User: The target is a P-II family nitrogen regulator from Nitrososphaerota.

Target sequence: MAGEKMNLPFEVSYSEKPSKQSKGMKRLAVIVKPENLDSMISSLREMGLEATIYDVRGAGKEKQRVASGRGSGTSDLGYTTRKVVATVVKSDDVDQVVEKMKTALAGDKAVVMISQVDDLVMI

Starting nanobody, numbered sequentially: QLQLVESGGGLVQAGGSMRLSCAASATIFNLDLGWHRQAPGKQRELVAKIEGDSTDYDDSVKGRFTISRDNTKNTVYLQMNSLKVEDTAVYYCAASSVFSLSGPRWGQGTQVTVSS

Here is the predicted structure of the unmutated complex.
């Protein structure tokens, strides 16, 4: 077991004591167009935030199927390509983080899903 | 790419005071911040942390050290009073969001030497 041991500036603990942070943490998941991904990630990095990115497709507007030839044609059901950028913040910081996300969109619209996070544990 | 740069260390007499600063390259309003130290031959230990408005201290420094932050300057401070020879160490600034895939970010450290 070589190498230095490092303490984090804040340690994960199994304390039974309720904390003032018991109002919690919120997961923010913003659904963006692919062209807005880099600006969204840059905005989060300016706040020292890390994120996960999901490649997704939206389904909500149907496109007419384009078929050609005999046999099976592939169907274009009108899926849209999107990215979900997700992070977790303290509840008190949500409004300020969402405002910075809006700025990163430069006038484009996006949906931000905000949900409660009960706990976040390092394993 | 959060970067942290500590400053303010140096030589000080026992009983004296010193303030360390840690400048961040990003906004810090949403970050958990802390100071650690590593004395020669010892493991790095937490000294003080600030999470939102909540502060916490190692028992060896309670009442003598104060952590604070200035979100407008993206800077975190450690005010050290009543310094003792055993406070001699390299002091490191650390920062992380509550959600971290890569662990906390660390500064390069600043030496504090307390002489009698």
């Amino acid at each position: 077991m070589a190498g230095e041991k490092m303490n984090l500036p804040f340690e994960v603990s199994y304390s039974e004591k309720p904390s003032k942070q018991s109002k919690g943490m919120k997961r923010l998941a913003v659904i963006v167009k692919p062209e807005n991904l880099d600006s969204m990630i840059s905005s989060l990095r300016e706040m020292g935030l890390e994120a996960t990115i999901y490649d997704v497709r939206g389904a909500g507007k149907e496109k007419q199927r384009v078929a050609s030839g005999r046999g099976s044609g592939t169907s274009d059901l009108g899926y849209t390509t999107r990215k979900v950028v997700a992070t977790v913040v303290k509840s008190d910081d949500v409004d300020q983080v969402v405002e910075k996300m809006k700025t990163a969109l430069a006038g484009d619209k996006a949906v931000v899903m905000i949900s409660q996070v009960d706990d976040l544990v390092m394993i | 790419q959060l970067q942290l740069v500590e400053s303010g260390g140096g030589l000080v007499q026992a009983g004296g005071s010193m303030r360390l600063s840690c400048a961040a390259s990003a906004t810090i309003f949403n970050l958990d911040l802390g100071w650690h130290r590593q004395a020669p031959g010892k493991q790095r230990e937490l000294v003080a942390k600030i999470e939102g408005d909540s502060t916490d201290y190692d028992d060896s420094v309670k009442g003598r050290f104060t952590i604070s932050r200035d979100n407008t300057k993206n800077t975190v401070y450690l005010q050290m009073n009543s310094l003792k020879v055993e406070d001699t160490a390299v002091y490191y600034c650390a920062a992380s969001s509550v959600f971290s895939l890569s662990g906390p970010r660390w500064g390069q450290g600043t030496q504090v030497t307390v002489s009698s």

All structures and binding effects here are predicted rather than measured.

The binder's Thr27, in CDR1, hydrogen-bonds to the backbone of target Glu46 through both its backbone and its side chain. How would Thr27Tyr change the interaction?

Expert: It is predicted to weaken it greatly, so the starting design remains the reference. No reliable pose emerges, leaving the cause unclear.

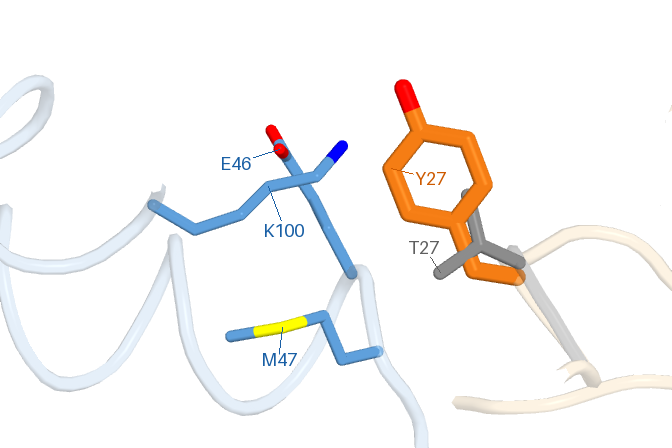
Thr27Tyr laid onto the earlier pose, with the old side chain gray, the new one orange, and target Glu46, Met47 and Lys100 blue. Dashes in these pictures mark polar contacts in a single prediction; only those that persist from model to model count as bonds in the text.

User: Glu51, in CDR2, rests against target Phe10. Does Glu51Asp make the nanobody bind better?

Expert: No, predicted binding is worse, and Glu51 stays. The binder's placement is uncertain, but aspartate, one carbon shorter, may struggle to reach the ring.

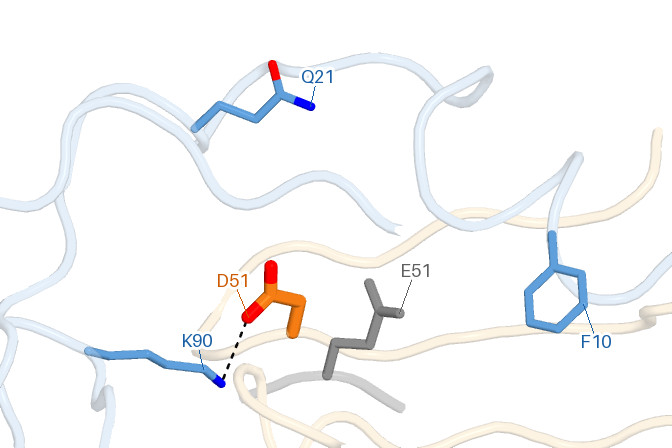
Glu51Asp with target Phe10, Gln21 and Lys90.

User: Asn30, in CDR1, hydrogen-bonds to the backbone of target Met47 and touches Met47, Leu49 and Asp93. Is Asn30Ser better, worse or a tie?

Expert: Far better in the prediction, making it the new reference. Ser30 keeps the contact with target Asp93 and forms a backbone hydrogen bond to Lys90. The pose shifts, and binder Ala26, Asp32 and Lys49 lose their packing against target Glu46, Phe10 and Pro9, respectively. The smaller side chain may let the loop settle more comfortably.

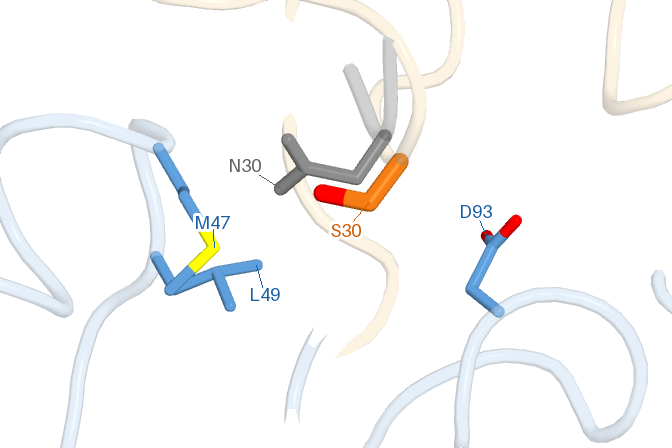
Asn30Ser with target Met47, Leu49 and Asp93.

User: Phe29, in CDR1, nestles among the target's helical residues Met47, Asp93, Gln96 and Val97. How is binding affected by Phe29Trp?

Expert: Very negatively, by prediction, so Phe29 stays. There is no dependable pose, though tryptophan's double ring may be too large for this site.

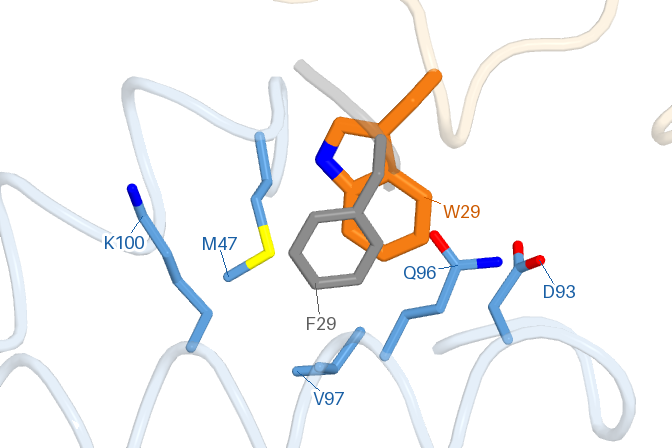
Phe29Trp with target Met47, Asp93, Gln96, Val97 and Lys100.

User: Leu101, in CDR3, makes a backbone hydrogen bond to target Glu50. What is the expected outcome of Leu101Lys?

Expert: Likely much impaired relative to the reference, which stands. The complex cannot be modelled with confidence. A positive charge near a glutamate might look attractive, but the existing bond uses the backbone, and a lysine side chain need not point the same way.

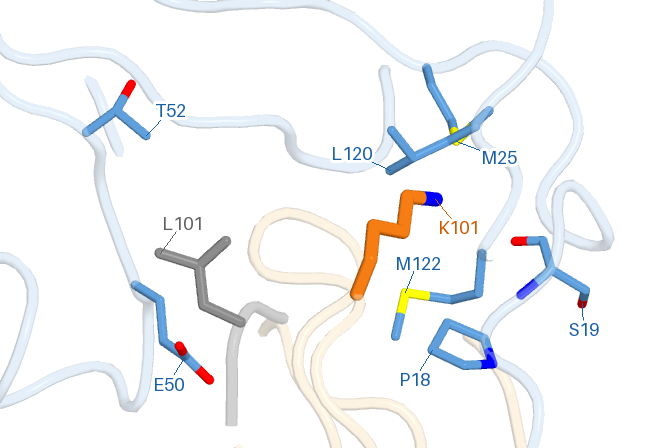
Leu101Lys laid onto the earlier pose, with target Met25, Glu50, Thr52, Leu120 and Met122.

User: True or false: Leu101Thr, at that same link to target Glu50, changes binding very little.

Expert: False; predicted binding deteriorates sharply, again without a trustworthy pose, and Leu101 stays. The backbone bond explains neither result, but both replacements are more polar, so leucine's hydrophobic shape may support the loop.

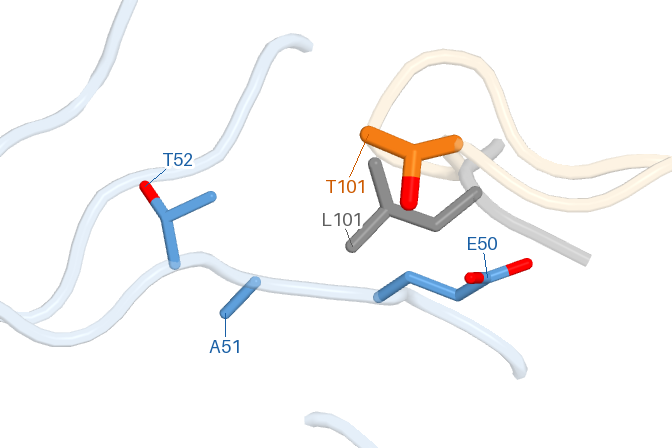
Leu101Thr laid onto the earlier pose, with target Glu50, Ala51 and Thr52.

User: Pro104, in CDR3, has no consistent target contact in the reference. How would Pro104Ala change the interaction?

Expert: It is expected to weaken it severely, so proline stays. No clear pose results, and contacts offer no explanation. Proline restricts the backbone and may hold CDR3 in shape.

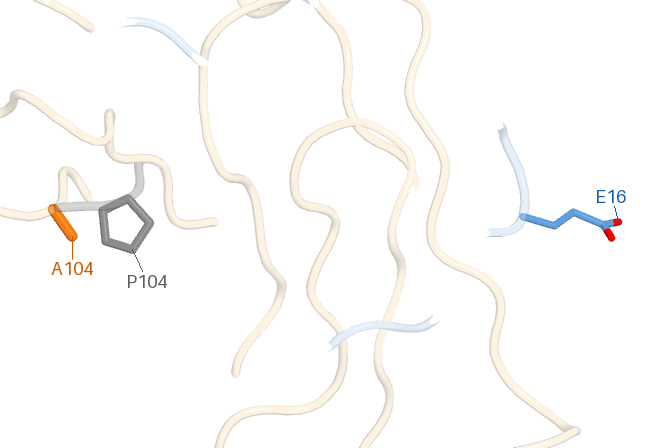
Pro104Ala with target Glu16.

User: Binder Phe29 still lies against target Met47, Asp93, Gln96 and Val97. Does Phe29Leu improve binding?

Expert: No, computed binding is far worse, and the reference holds. The pose is unresolved. Leucine is hydrophobic too, which suggests that the site also needs the size or flatness of the phenyl ring.

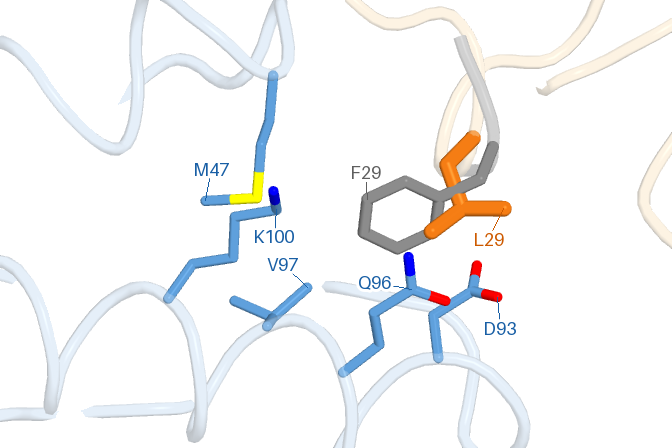
Phe29Leu laid onto the earlier pose, with target Met47, Asp93, Gln96, Val97 and Lys100.

User: Asp32, in CDR1, forms a salt bridge with target Lys90. Tag Asp32Ile as better, worse or a tie.

Expert: A predicted tie, so Asp32 stays. Ile32 finds no lasting contact, and the pose shifts. Binder Ser30 loses its bond to target Lys90, and binder Val98 trades target Val89 for Met25. Binder Glu51 now forms a salt bridge with that lysine, which may compensate.

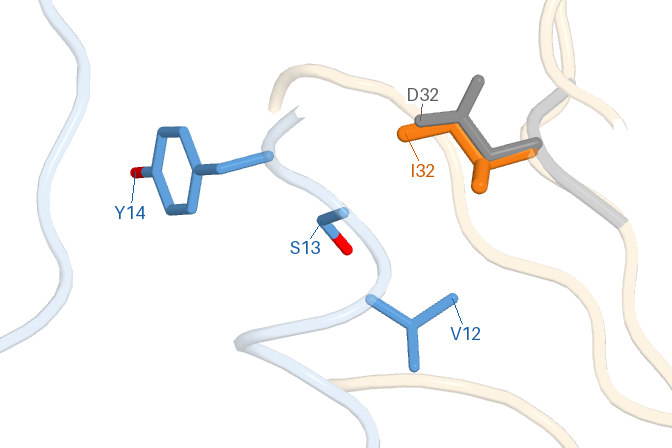
Asp32Ile with target Val12, Ser13 and Tyr14, the old binder laid onto the new pose.

User: Binder Thr27 still makes its hydrogen bonds to the backbone of target Glu46. With Ser30 in place, how is binding affected by Thr27Tyr?

Expert: Positively, in the prediction, and this design becomes the reference. Tyr27 keeps the backbone-to-backbone bond and lies against target Glu46, Met47 and Lys100, whose long side chains offer carbon surface to a ring. The same mutation fares far worse alongside Asn30, so the pose adopted with Ser30 may be what makes room for it.

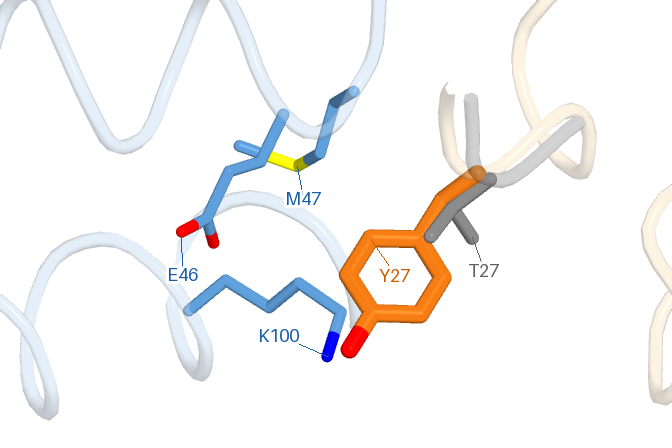
Thr27Tyr with target Glu46, Met47 and Lys100.

User: Ser97, in CDR3, touches target Leu49. Give the expected outcome of Ser97Ala.

Expert: Likely improved relative to the reference, and Ala97 is carried forward. It still touches target Leu49, while the pose shifts and binder Val98 leaves target Val88 and Val89. Removing a hydroxyl plausibly suits the nonpolar leucine next to it.

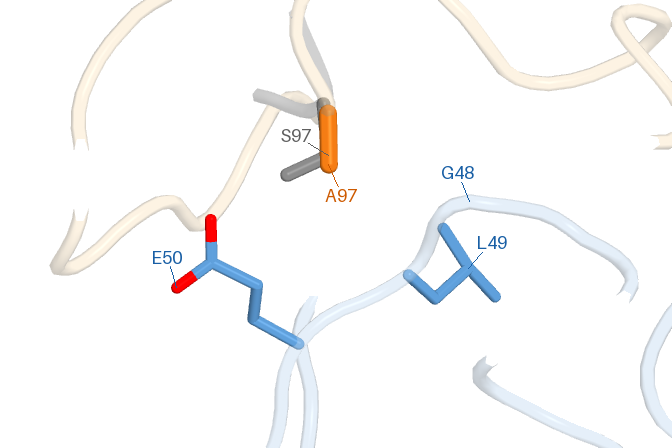
Ser97Ala with target Gly48, Leu49 and Glu50, the old binder laid onto the new pose.

User: Leu31, in CDR1, covers target Gly48. True or false: Leu31Thr makes little difference to binding.

Expert: False; modelled binding falls steeply, and Leu31 stays. Thr31 only grazes target Lys90, the binder moves, and its Tyr27 loses the backbone bond to target Glu46 and the packing with Glu46 and Met47. Glycine leaves room for a partner's side chain, and leucine may fill that room and steady CDR1.

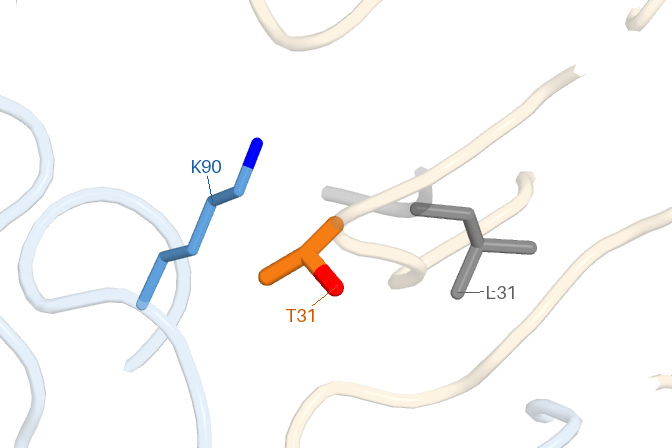
Leu31Thr with target Lys90, the old binder laid onto the new pose.

User: Binder Phe29 now contacts target Lys100 as well as Met47, Asp93, Gln96 and Val97. What would Phe29Glu do to the interaction?

Expert: It is predicted to weaken it greatly, leaving the reference unchanged. Glu29 contacts only target Gln96. In the shifted pose, binder Tyr27 loses target Lys100, and binder Ser102 loses its backbone bond to target Glu50. Losing the ring probably costs packing, and target Asp93 may repel the added charge.

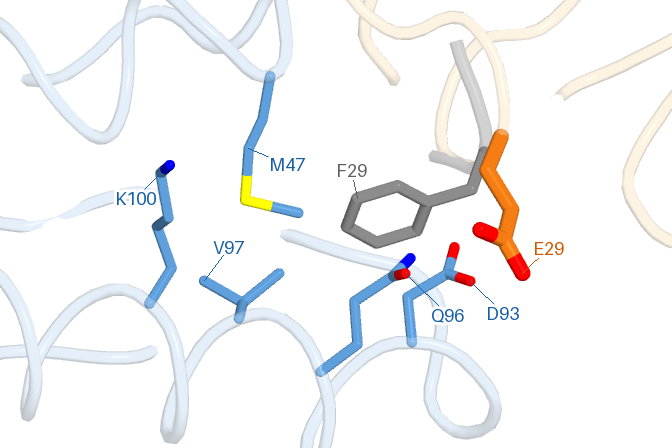
Phe29Glu with target Met47, Asp93, Gln96, Val97 and Lys100.

User: Gly103, in CDR3, just brushes target Glu50. Does Gly103Asn bind better?

Expert: No, it is expected to bind far worse, so glycine stays. Without a reliable pose, contacts cannot explain this. The loop may need a backbone turn that glycine makes most easily.

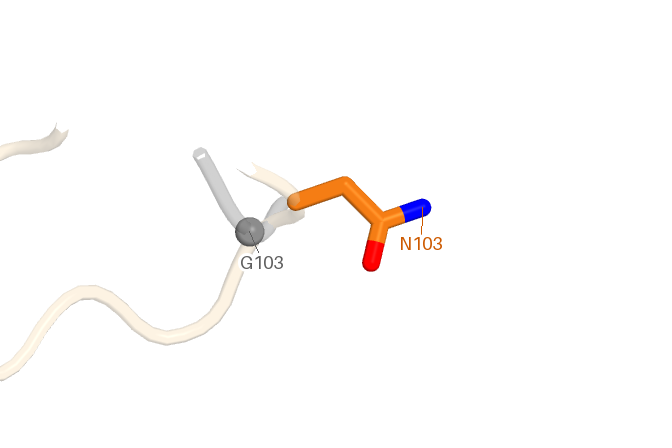
Gly103Asn, with no target residue close enough to be drawn.

User: Gly34, in CDR1, makes slight contact with target Phe10. Better, worse or a tie for Gly34Leu?

Expert: A tie, as computed, and the reference keeps Gly34. The pose shifts, but Leu34 makes no persistent target contact, so its extra bulk seems to add nothing.

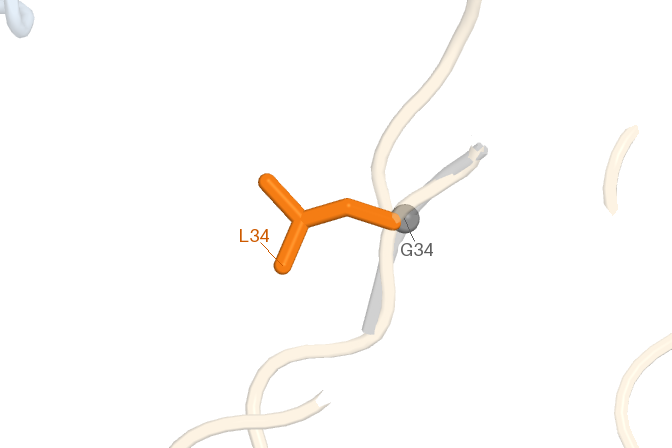
Gly34Leu, the old binder laid onto the new pose, with no target residue near enough to show.

User: Binder Ser30 now simply rests against target Asp93. How does restoring asparagine with Ser30Asn affect binding?

Expert: Negatively, by prediction, so Ser30 stays. Asn30 touches target Asp93 and regains the bond to the Met47 backbone, while binder Val98 recovers target Val88 and Val89. These added contacts do not explain the decline, but serine is favored over asparagine in both backgrounds.

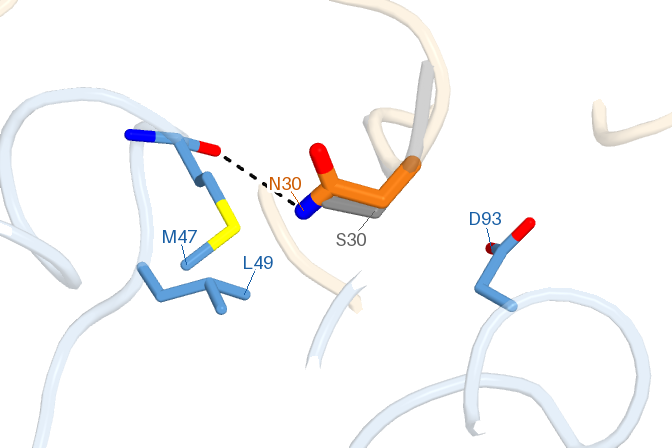
Ser30Asn with target Met47, Leu49 and Asp93.

User: Ser96, in CDR3, sits against target Phe10. What outcome is expected for Ser96Asn?

Expert: Likely comparable to the reference, which keeps serine. Asn96 meets the same ring, so either small polar side chain appears adequate.

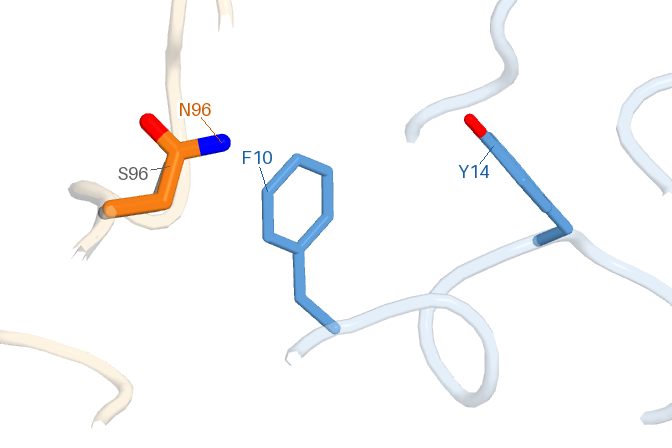
Ser96Asn with target Phe10 and Tyr14.

User: True or false: Ser30Tyr, replacing the binder serine that touches target Asp93, hardly changes binding.

Expert: False; predicted binding deteriorates, and serine stays. Tyr30 contacts target Met47, Asp93, Gln96 and Val97 and hydrogen-bonds to Gln96. However, binder Phe29 loses target Met47, and binder Tyr27 loses its packing against target Glu46 and Lys100. The new ring seems to compete for surface its neighbors already use.

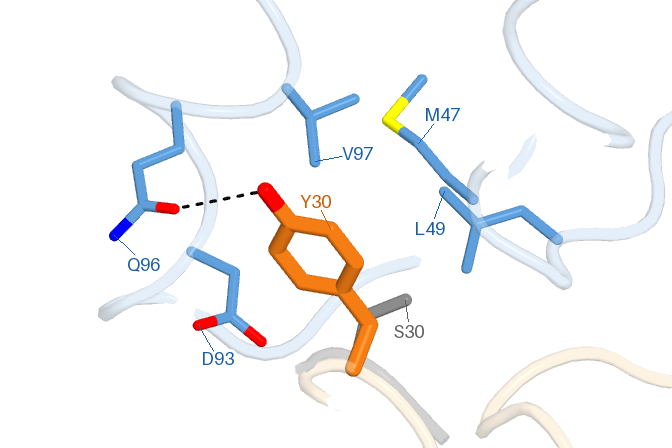
Ser30Tyr with target Met47, Leu49, Asp93, Gln96 and Val97.

User: In the reference, binder Phe29 sits among target Met47, Asp93, Gln96, Val97 and Lys100. How would Phe29Met change the interaction?

Expert: It is expected to weaken it greatly, so Phe29 stays. Met29 only skims target Asp93 and Gln96, and binder Tyr27 loses target Lys100. Together with the tryptophan, leucine and glutamate designs, this suggests a site closely matched to a phenyl ring.

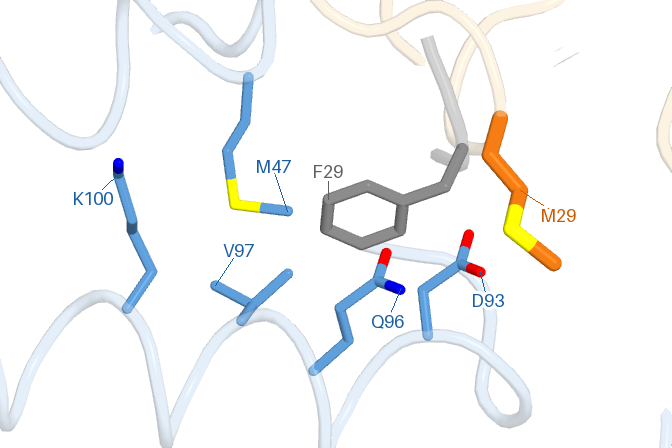
Phe29Met with target Met47, Asp93, Gln96, Val97 and Lys100.

User: Which design ranks best overall?

Expert: Thr27Tyr+Asn30Ser+Ser97Ala, which has a confidently modelled interface and is predicted to bind far better than the start.

Its sequence: QLQLVESGGGLVQAGGSMRLSCAASAYIFSLDLGWHRQAPGKQRELVAKIEGDSTDYDDSVKGRFTISRDNTKNTVYLQMNSLKVEDTAVYYCAASAVFSLSGPRWGQGTQVTVSS

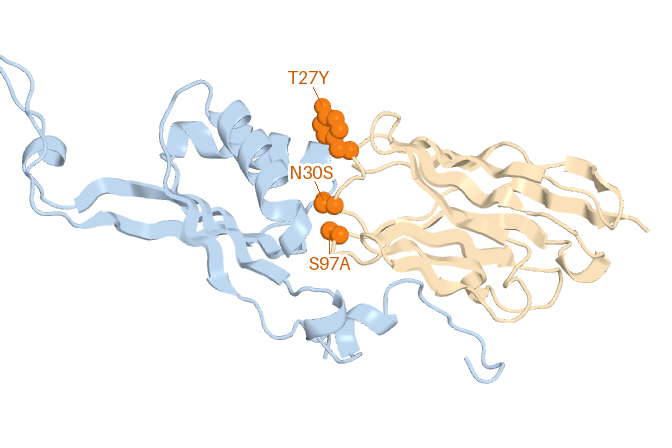
The whole final complex, with the target pale blue, the binder pale orange and the side chains that differ from the start as orange spheres.

User: What does this target want from a binder?

Expert: In CDR1, the predictions favor Phe29 against the target's helices, Leu31 over target Gly48, a small serine at 30 and, given that serine, Tyr27 beside target Glu46, Met47 and Lys100. Binder Asp32 pairs with target Lys90, although another acidic residue may stand in.

In CDR3, they favor a small nonpolar Ala97 against target Leu49. Binder Ser100, Leu101 and Ser102 hydrogen-bond to target Glu50. Binder Val98 packs against target Met25 and Lys90, and binder Phe99 against a patch including target Val88 and Leu120, though neither position is varied here.

The predictions argue against replacing the binder's Phe29, enlarging Ser30, shortening Glu51, putting polar residues at 31 or 101, or disturbing Gly103 and Pro104, which may shape CDR3 despite touching little of the target.